# A nanobody interface on an archaeal DUF424 protein

The target was an archaeal protein of the DUF424 family, or possibly one domain of it.

Target sequence: MQKEKFIAWLKQFSHPVGHTIAACDLPLLGRTLTLNSNGKEISVNAGFYGGKKVTKDELIFHLKRGDFLNLIGQEVVTTAEEIGAAHKESKVFLSSENDEEVPHVQVYKMKI

The binding site lay mostly on strands, with adjoining loops and parts of helices. It mixed aromatic and aliphatic side chains with polar groups and accessible backbone. The binder was a nanobody of 112 residues, which met this surface with its three variable loops, CDR1, CDR2 and CDR3, and a little of its framework.

Starting nanobody: EVQLVESGGGLVQAGGSLRLSCVASGIILNNYAIAWYRQPPGNERDWVATILPDGTHYADSVKGRFTVSRDNAKNTLYLQMNSLEPEDTATYYCWDLFTGIWGQGTLVTVSS

Backbone model:
């Protein structure tokens, strides 16, 4: 029996033009981060990211099926890059109160 | 943080036209997907239209009468509403698919 380790918070939103997947690393939920490029605050809002805890395999399942991805954190962003759901060049960086660098990416999957 | 502010609502006679604006601040990247919703008095919010990088999408009830456009330099989304009917009376909201943020709404009243 394999032990499952949760790595992220994830929430799915369904709307007429597709599905949005909002996911963040577990420690980030509820935090306020600062966008490095302009100093503006970004809240890791529980109403948007705080659906359920997911394992890496569950995260991958949702990342592959979502049409719009909003991802915050090293774990969720790296996972999206590994499976090709996000390009490395698309991410931006946020800063925590402790000056830790936090990647963030928004993805719109092009229909080809 | 993303903030969305709708404006341009008001009183208009049936058959008239009105243009709504949705000004986004704290924009998080070059491309975003924003939807227009409306809430008729005493009813649930209904989807109206969505702008995406690959095009715009409309509810059947507004096709041919409403047009969404955007001005990226002003971070502004527009909803051009033509041939207005009393059934179009509602509070109109914009909603950001990537952050889950709603605007505060702008009231449109169409009199017969």

Residues are numbered sequentially along each chain, without an antibody numbering scheme. All structures and effects on binding described here came from computational prediction, not from experiments. Every replacement was in the nanobody, and each variant was built on and compared with the baseline, the best design up to that point.

## CDR2 and CDR3 at the target's loop and strands

The first variant carried Thr50Leu in CDR2, where the threonine had rested against Val17 in a target loop. It was strongly disfavored by the calculation, and no reliable binding arrangement emerged. Leucine is longer and lacks threonine's hydroxyl, so it may have crowded a position suited to a small side chain.

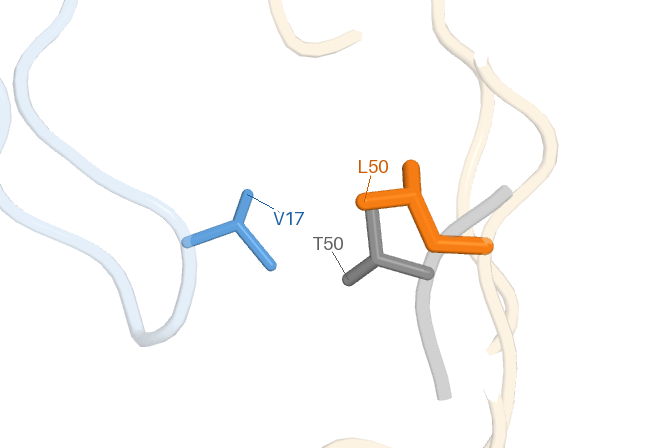
Thr50Leu beside the target's Val17, with the old side chain in gray, the new one in orange and target residues in blue. In every panel, a dashed line is a polar contact in that particular model; the discussion ignores those that don't recur across predictions.

Phe98Ser changed a CDR3 residue whose ring lay against the target's Phe68, Leu69, Gln106, Val107 and Tyr108, and whose backbone hydrogen-bonded to Asn70. Predicted affinity fell sharply. The model could not place the nanobody with confidence, probably because a small polar serine left empty the broad patch that the ring had covered.

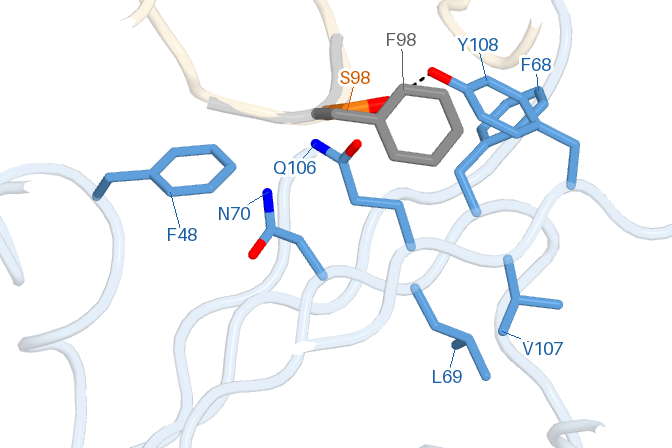
Phe98Ser among the target's Phe68, Leu69, Asn70, Gln106, Val107 and Tyr108.

## CDR1 along the target's strands

Asn31Ser replaced a CDR1 residue with no consistent target contact. The score was essentially unchanged, and the baseline stayed. Serine made no lasting contact either, and although the nanobody's Phe98 lost touch with the target's Leu69, that seemed to matter little.

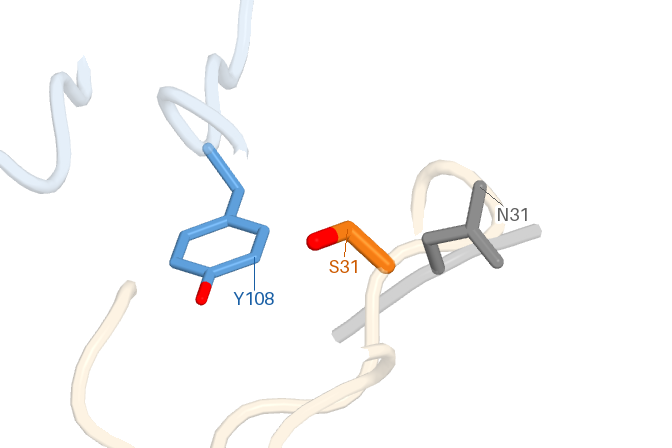
Asn31Ser near the target's Tyr108.

Leu29Phe enlarged a side chain that had leaned on the target's Val92 and Gln106. This was a predicted gain and became the baseline. The ring kept both partners and reached the target's His104 and Val105. The nanobody's Ile28 also settled against the target's Leu35 and Ile42, and its Ala33 against Phe68. A larger, flat side chain apparently filled the space better and helped seat the whole loop.

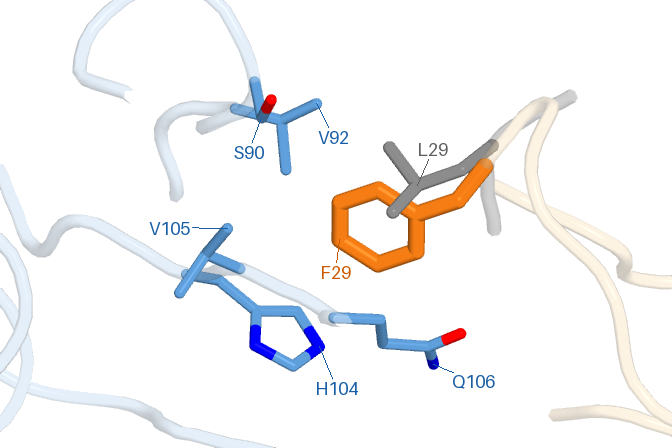
Leu29Phe with the target's Val92, His104, Val105 and Gln106.

## Nonpolar and polar contacts around Phe68 and Tyr108

The next variant combined Phe29Ser with Leu97Asn. Phe29 had covered the target's Val92 and His104 through Gln106, while Leu97 in CDR3 had packed against His15 and Phe68 and hydrogen-bonded through its backbone to Thr20. The result was a large predicted loss, with no dependable model of the complex. Both replacements traded nonpolar bulk for a polar group, and their effects could not be separated.

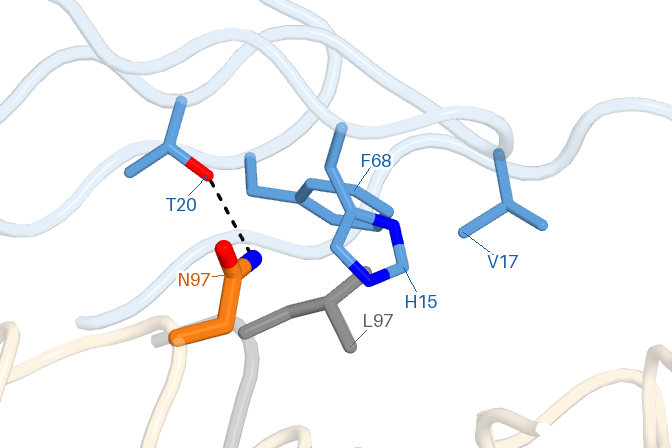
Leu97Asn with the target's His15, Val17, Thr20 and Phe68.

Leu52Asp altered a CDR2 residue that sat against the target's Phe68 and Tyr108. It was far inferior by the score, and the binding orientation became uncertain. Burying a carboxylate against aromatic rings means stripping away its water with little compensation, which likely explains the result.

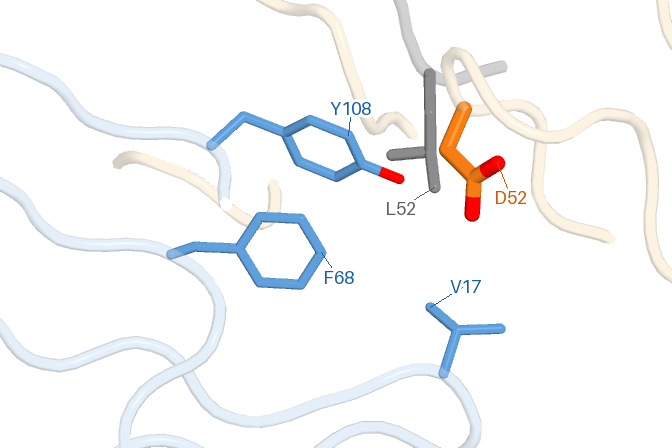
Leu52Asp with the target's Val17, Phe68 and Tyr108.

In Asp54Phe, the original CDR2 aspartate had hydrogen-bonded to the target's Tyr108 and packed against both that residue and Met110. Predicted affinity dropped steeply. Phenylalanine still touched both but could not make the hydrogen bond, and the nanobody's Ala33 parted from the target's Phe68. This position appeared to need a polar partner for the tyrosine, which added bulk could not replace.

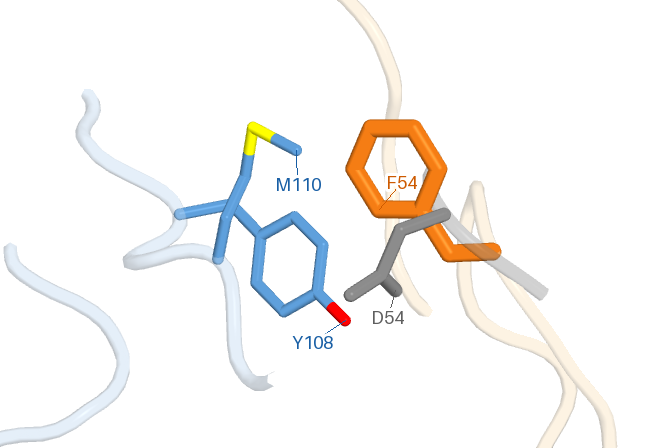
Asp54Phe beside the target's Tyr108 and Met110.

## CDR1 and CDR2 side chains and their surroundings

Tyr32Phe removed the hydroxyl from a CDR1 residue that had no stable contact with the target. The calculation favored it, and it was carried forward. Phe32 also stayed off the target, but the nanobody's Glu1 regained a hydrogen bond to the backbone of the target's Ser43, and its Leu52 again touched Val17. An indirect effect on loop shape is plausible, though the contacts do not establish a cause.

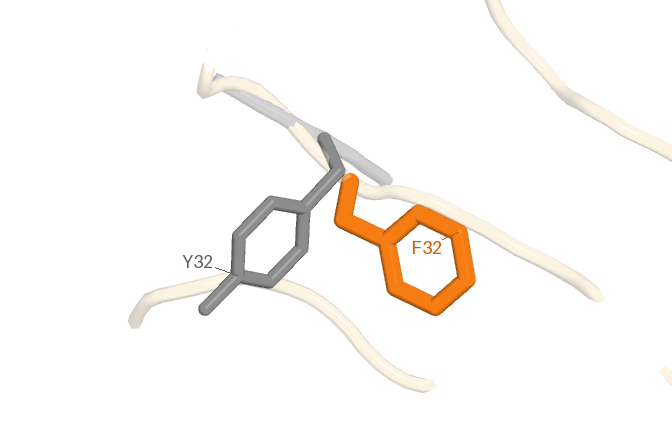
Tyr32Phe, with no target residue close enough to be drawn.

Leu52Val shortened the side chain then touching the target's Val17, Phe68 and Tyr108. Predicted affinity rose, and this variant became the baseline. Valine gave up Val17 but kept both aromatic partners, while the nanobody's Asp54 gained a hydrogen bond to the backbone of the target's Lys111. Unlike aspartate, valine kept the position nonpolar, and its compactness may have let CDR2 sit closer.

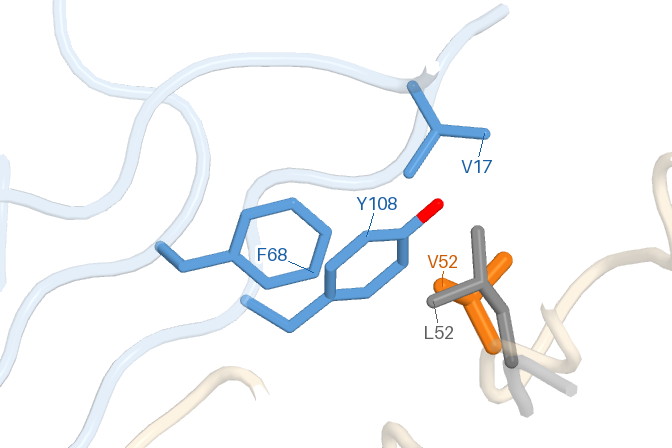
Leu52Val with the target's Val17, Phe68 and Tyr108.

Phe29Tyr added a hydroxyl to the ring lying on the target's Val92, His104, Val105 and Gln106. The variant was inferior by the score. Tyrosine hydrogen-bonded to the backbone of His104 and Gln106 but no longer packed on His104, and the nanobody's Glu1 formed a backbone hydrogen bond with the target's Glu41. The new bonds perhaps failed to repay the cost of burying the hydroxyl and adjusting the ring.

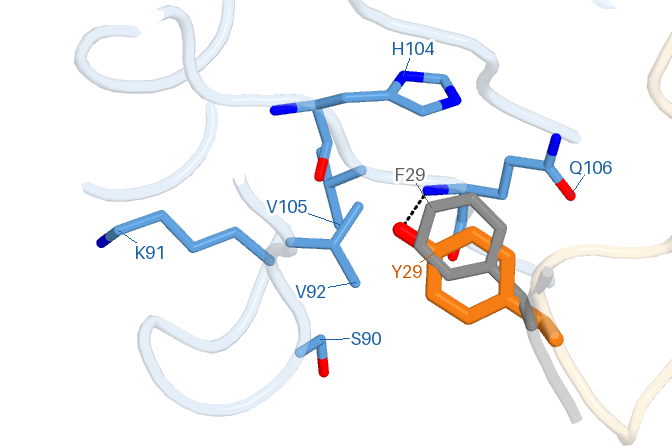
Phe29Tyr with the target's Val92, His104, Val105 and Gln106.

Asn31Lys and Pro53Lys were introduced together. Asn31 had only grazed the target's Gln106 and Tyr108, and Pro53 in CDR2 had rested on Tyr108. The pair was heavily disfavored by the calculation. Lys31 packed on Gln106 and Lys53 on Tyr108, but the bond from the nanobody's Asp54 to the target's Lys111 disappeared. Either the added positive charge or the loss of proline's rigidity could have been responsible.

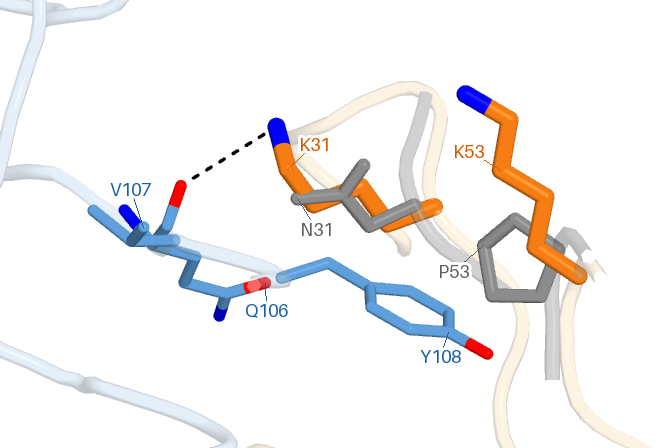
Asn31Lys and Pro53Lys with the target's Gln106, Val107 and Tyr108.

Asn31Ser was then tried on the current baseline, where the asparagine brushed the target's Gln106 and Tyr108. Predicted affinity held about level, and the replacement was not kept. Serine only skimmed Tyr108, consistent with a peripheral position where either small polar residue would do.

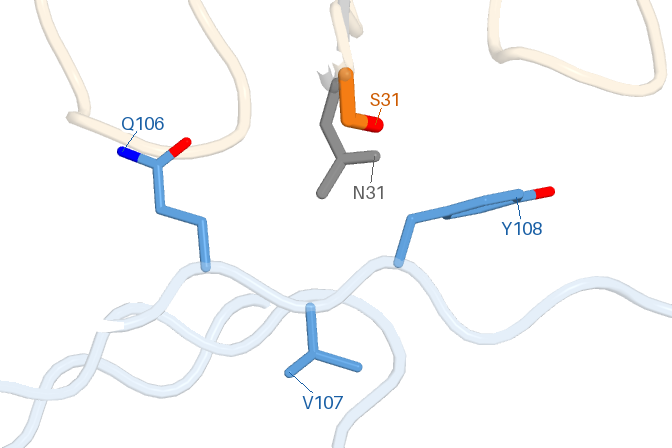
Asn31Ser near the target's Gln106, Val107 and Tyr108.

## CDR3 and the flanking contacts

Thr99Tyr put a large ring where threonine had made only glancing contact with the target's Phe48, Asn70 and Gln106. This was a predicted loss. Tyrosine packed against Gln106 and hydrogen-bonded to it, but the nanobody's Asp54 lost its bond to the target's Lys111. Accommodating the ring may have shifted the binder at the expense of CDR2.

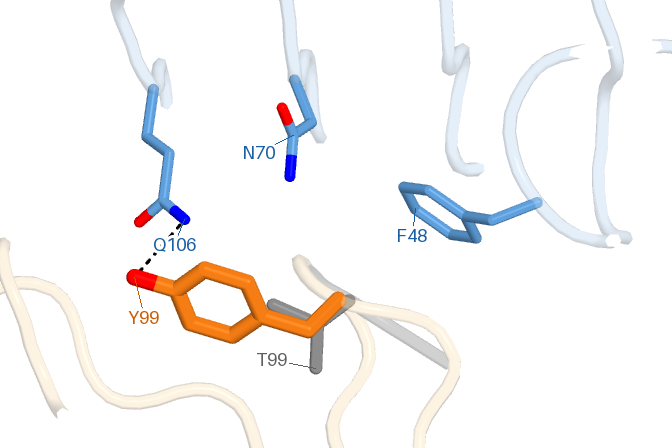
Thr99Tyr with the target's Phe48, Asn70 and Gln106.

Leu97Gly removed the side chain that lay against the target's His15 and Phe68, at a position whose backbone bonded to Thr20. The calculation strongly disfavored it and gave no trustworthy placement. Glycine probably left a cavity and loosened the backbone. This variant showed that changing Leu97 alone could undo the modelled complex.

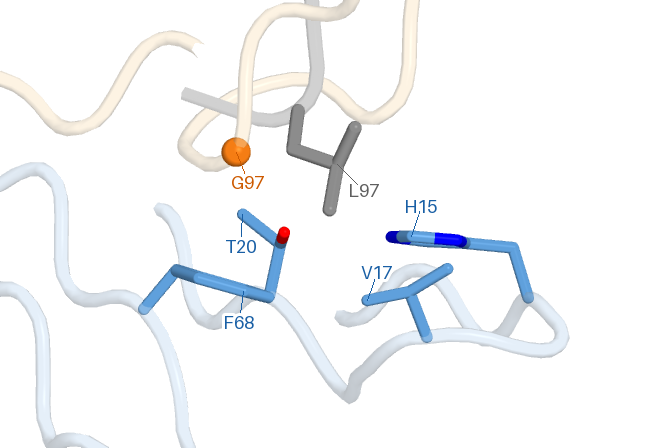
Leu97Gly with the target's His15, Val17, Thr20 and Phe68.

Phe98Ile exchanged the ring contacting the target's Phe68, Gln106, Val107 and Tyr108 for a branched aliphatic group. A large predicted loss followed. Isoleucine kept Phe68, Gln106 and the backbone bond to Asn70, but did not reach Val107 or Tyr108. In CDR1, Ile28 lost the target's Leu35, and both Ile28 and Phe29 lost Val92. Taken with the serine variant, this suggested that the ring's size and shape mattered as well as its nonpolar character.

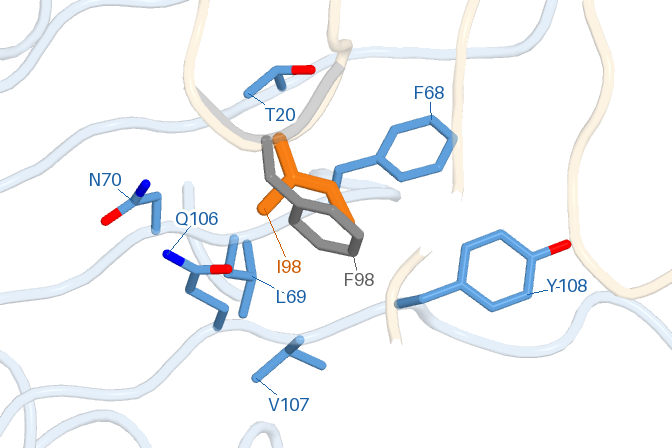
Phe98Ile among the target's Phe68, Asn70, Gln106, Val107 and Tyr108.

Ile28Met was paired with Thr99Leu. Ile28 had nestled against the target's Leu35, Ile42 and Val92, whereas Thr99 had scarcely met Phe48, Asn70 and Gln106. Predicted affinity fell a long way. Met28 found no stable contact, and Leu99 merely brushed Phe48 and Asn70. The nanobody's Phe29 lost the target's Val105, although its Trp95 picked up Phe13. Weakened CDR1 packing is a plausible cause, but neither replacement was tested alone.

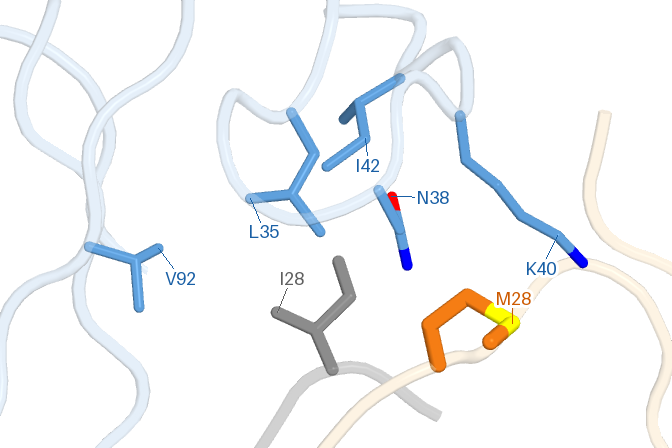
Ile28Met with the target's Leu35, Ile42 and Val92.

Trp95Phe and Gly100Gln came together in CDR3, where the tryptophan had packed on the target's His15 and the glycine had hardly reached Phe48. The variant was superior by the score and became the baseline. Phe95 retained His15, while Gln100 packed against the target's Phe13 and Phe48 and hydrogen-bonded to His15. The framework's Trp47 also regained the target's Val17. Glutamine may have filled unused space that the smaller ring made easier to reach, so the credit belongs to the pair.

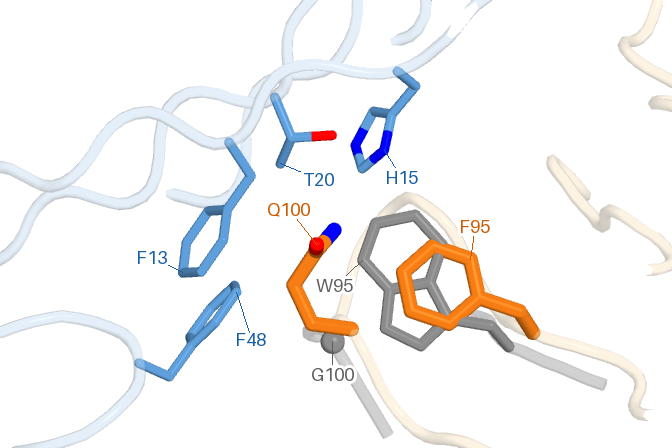
Gly100Gln and Trp95Phe with the target's Phe13, His15, Thr20 and Phe48.

His57Ala was combined with Phe98Tyr. His57 in CDR2 had touched the target's Val17, and Phe98 had covered Phe68, Gln106, Val107 and Tyr108 while bonding through its backbone to Asn70. The calculation disfavored this variant. Tyr98 preserved all those contacts, but Ala57 only grazed the target's Val17 and Ile112, and the nanobody's Asp54 no longer packed on Met110. Thinner CDR2 packing or a poorly accommodated hydroxyl could each explain the result.

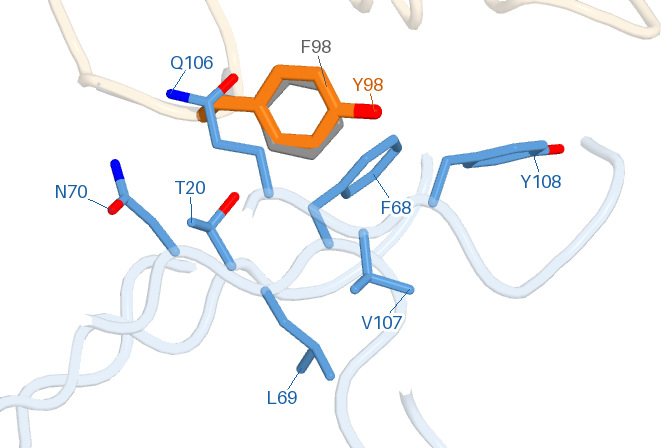
Phe98Tyr among the target's Phe68, Asn70, Gln106, Val107 and Tyr108.

## The interface as a whole

The best design carried Leu29Phe, Tyr32Phe, Leu52Val, Trp95Phe and Gly100Gln. It was far superior to the starting nanobody by the score, and its interface was predicted with confidence.

Final nanobody: EVQLVESGGGLVQAGGSLRLSCVASGIIFNNFAIAWYRQPPGNERDWVATIVPDGTHYADSVKGRFTVSRDNAKNTLYLQMNSLEPEDTATYYCFDLFTQIWGQGTLVTVSS

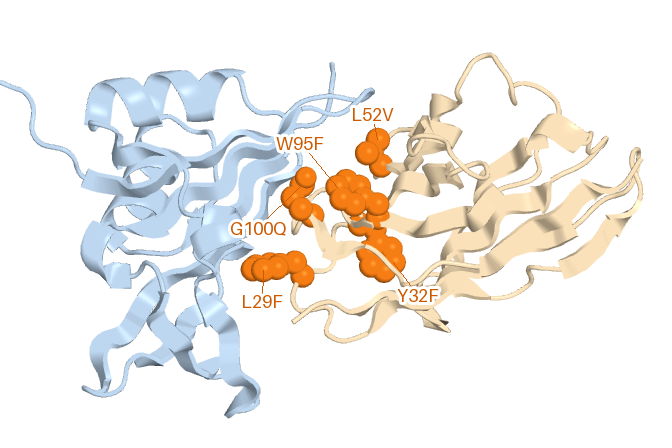
The whole final complex, with the target in pale blue, the nanobody in pale orange and the side chains that differ from the start as orange spheres.

The predictions favored a nonpolar core centered on the target's Phe68 and Tyr108. In the binder, that meant phenylalanine at 98, leucine at 97 and a compact valine at 52, with the backbone of 97 and 98 bonding to the target's Thr20 and Asn70. Beside this core, the binder's Phe29 covered the target's Val92 and His104 through Gln106, supported by Ile28. Phenylalanine was also preferred to tyrosine at 32, away from direct contact.

At the edges, the calculation favored well-placed polar groups: the binder's Asp54 for the target's Tyr108 and Lys111 backbone, and Gln100, together with Phe95, for the region around Phe13, His15 and Phe48. Threonine was preferred at binder positions 50 and 99, while 31 accepted asparagine or serine.

The predictions argued against shrinking the side chains at 97 and 98, burying a charge at 52, removing the hydrogen-bonding group at 54, and adding bulk at 50 or 99. They also gave no support to adding a hydrogen bond for its own sake, since tyrosines at 29 and 99 each made new ones and still lowered predicted affinity.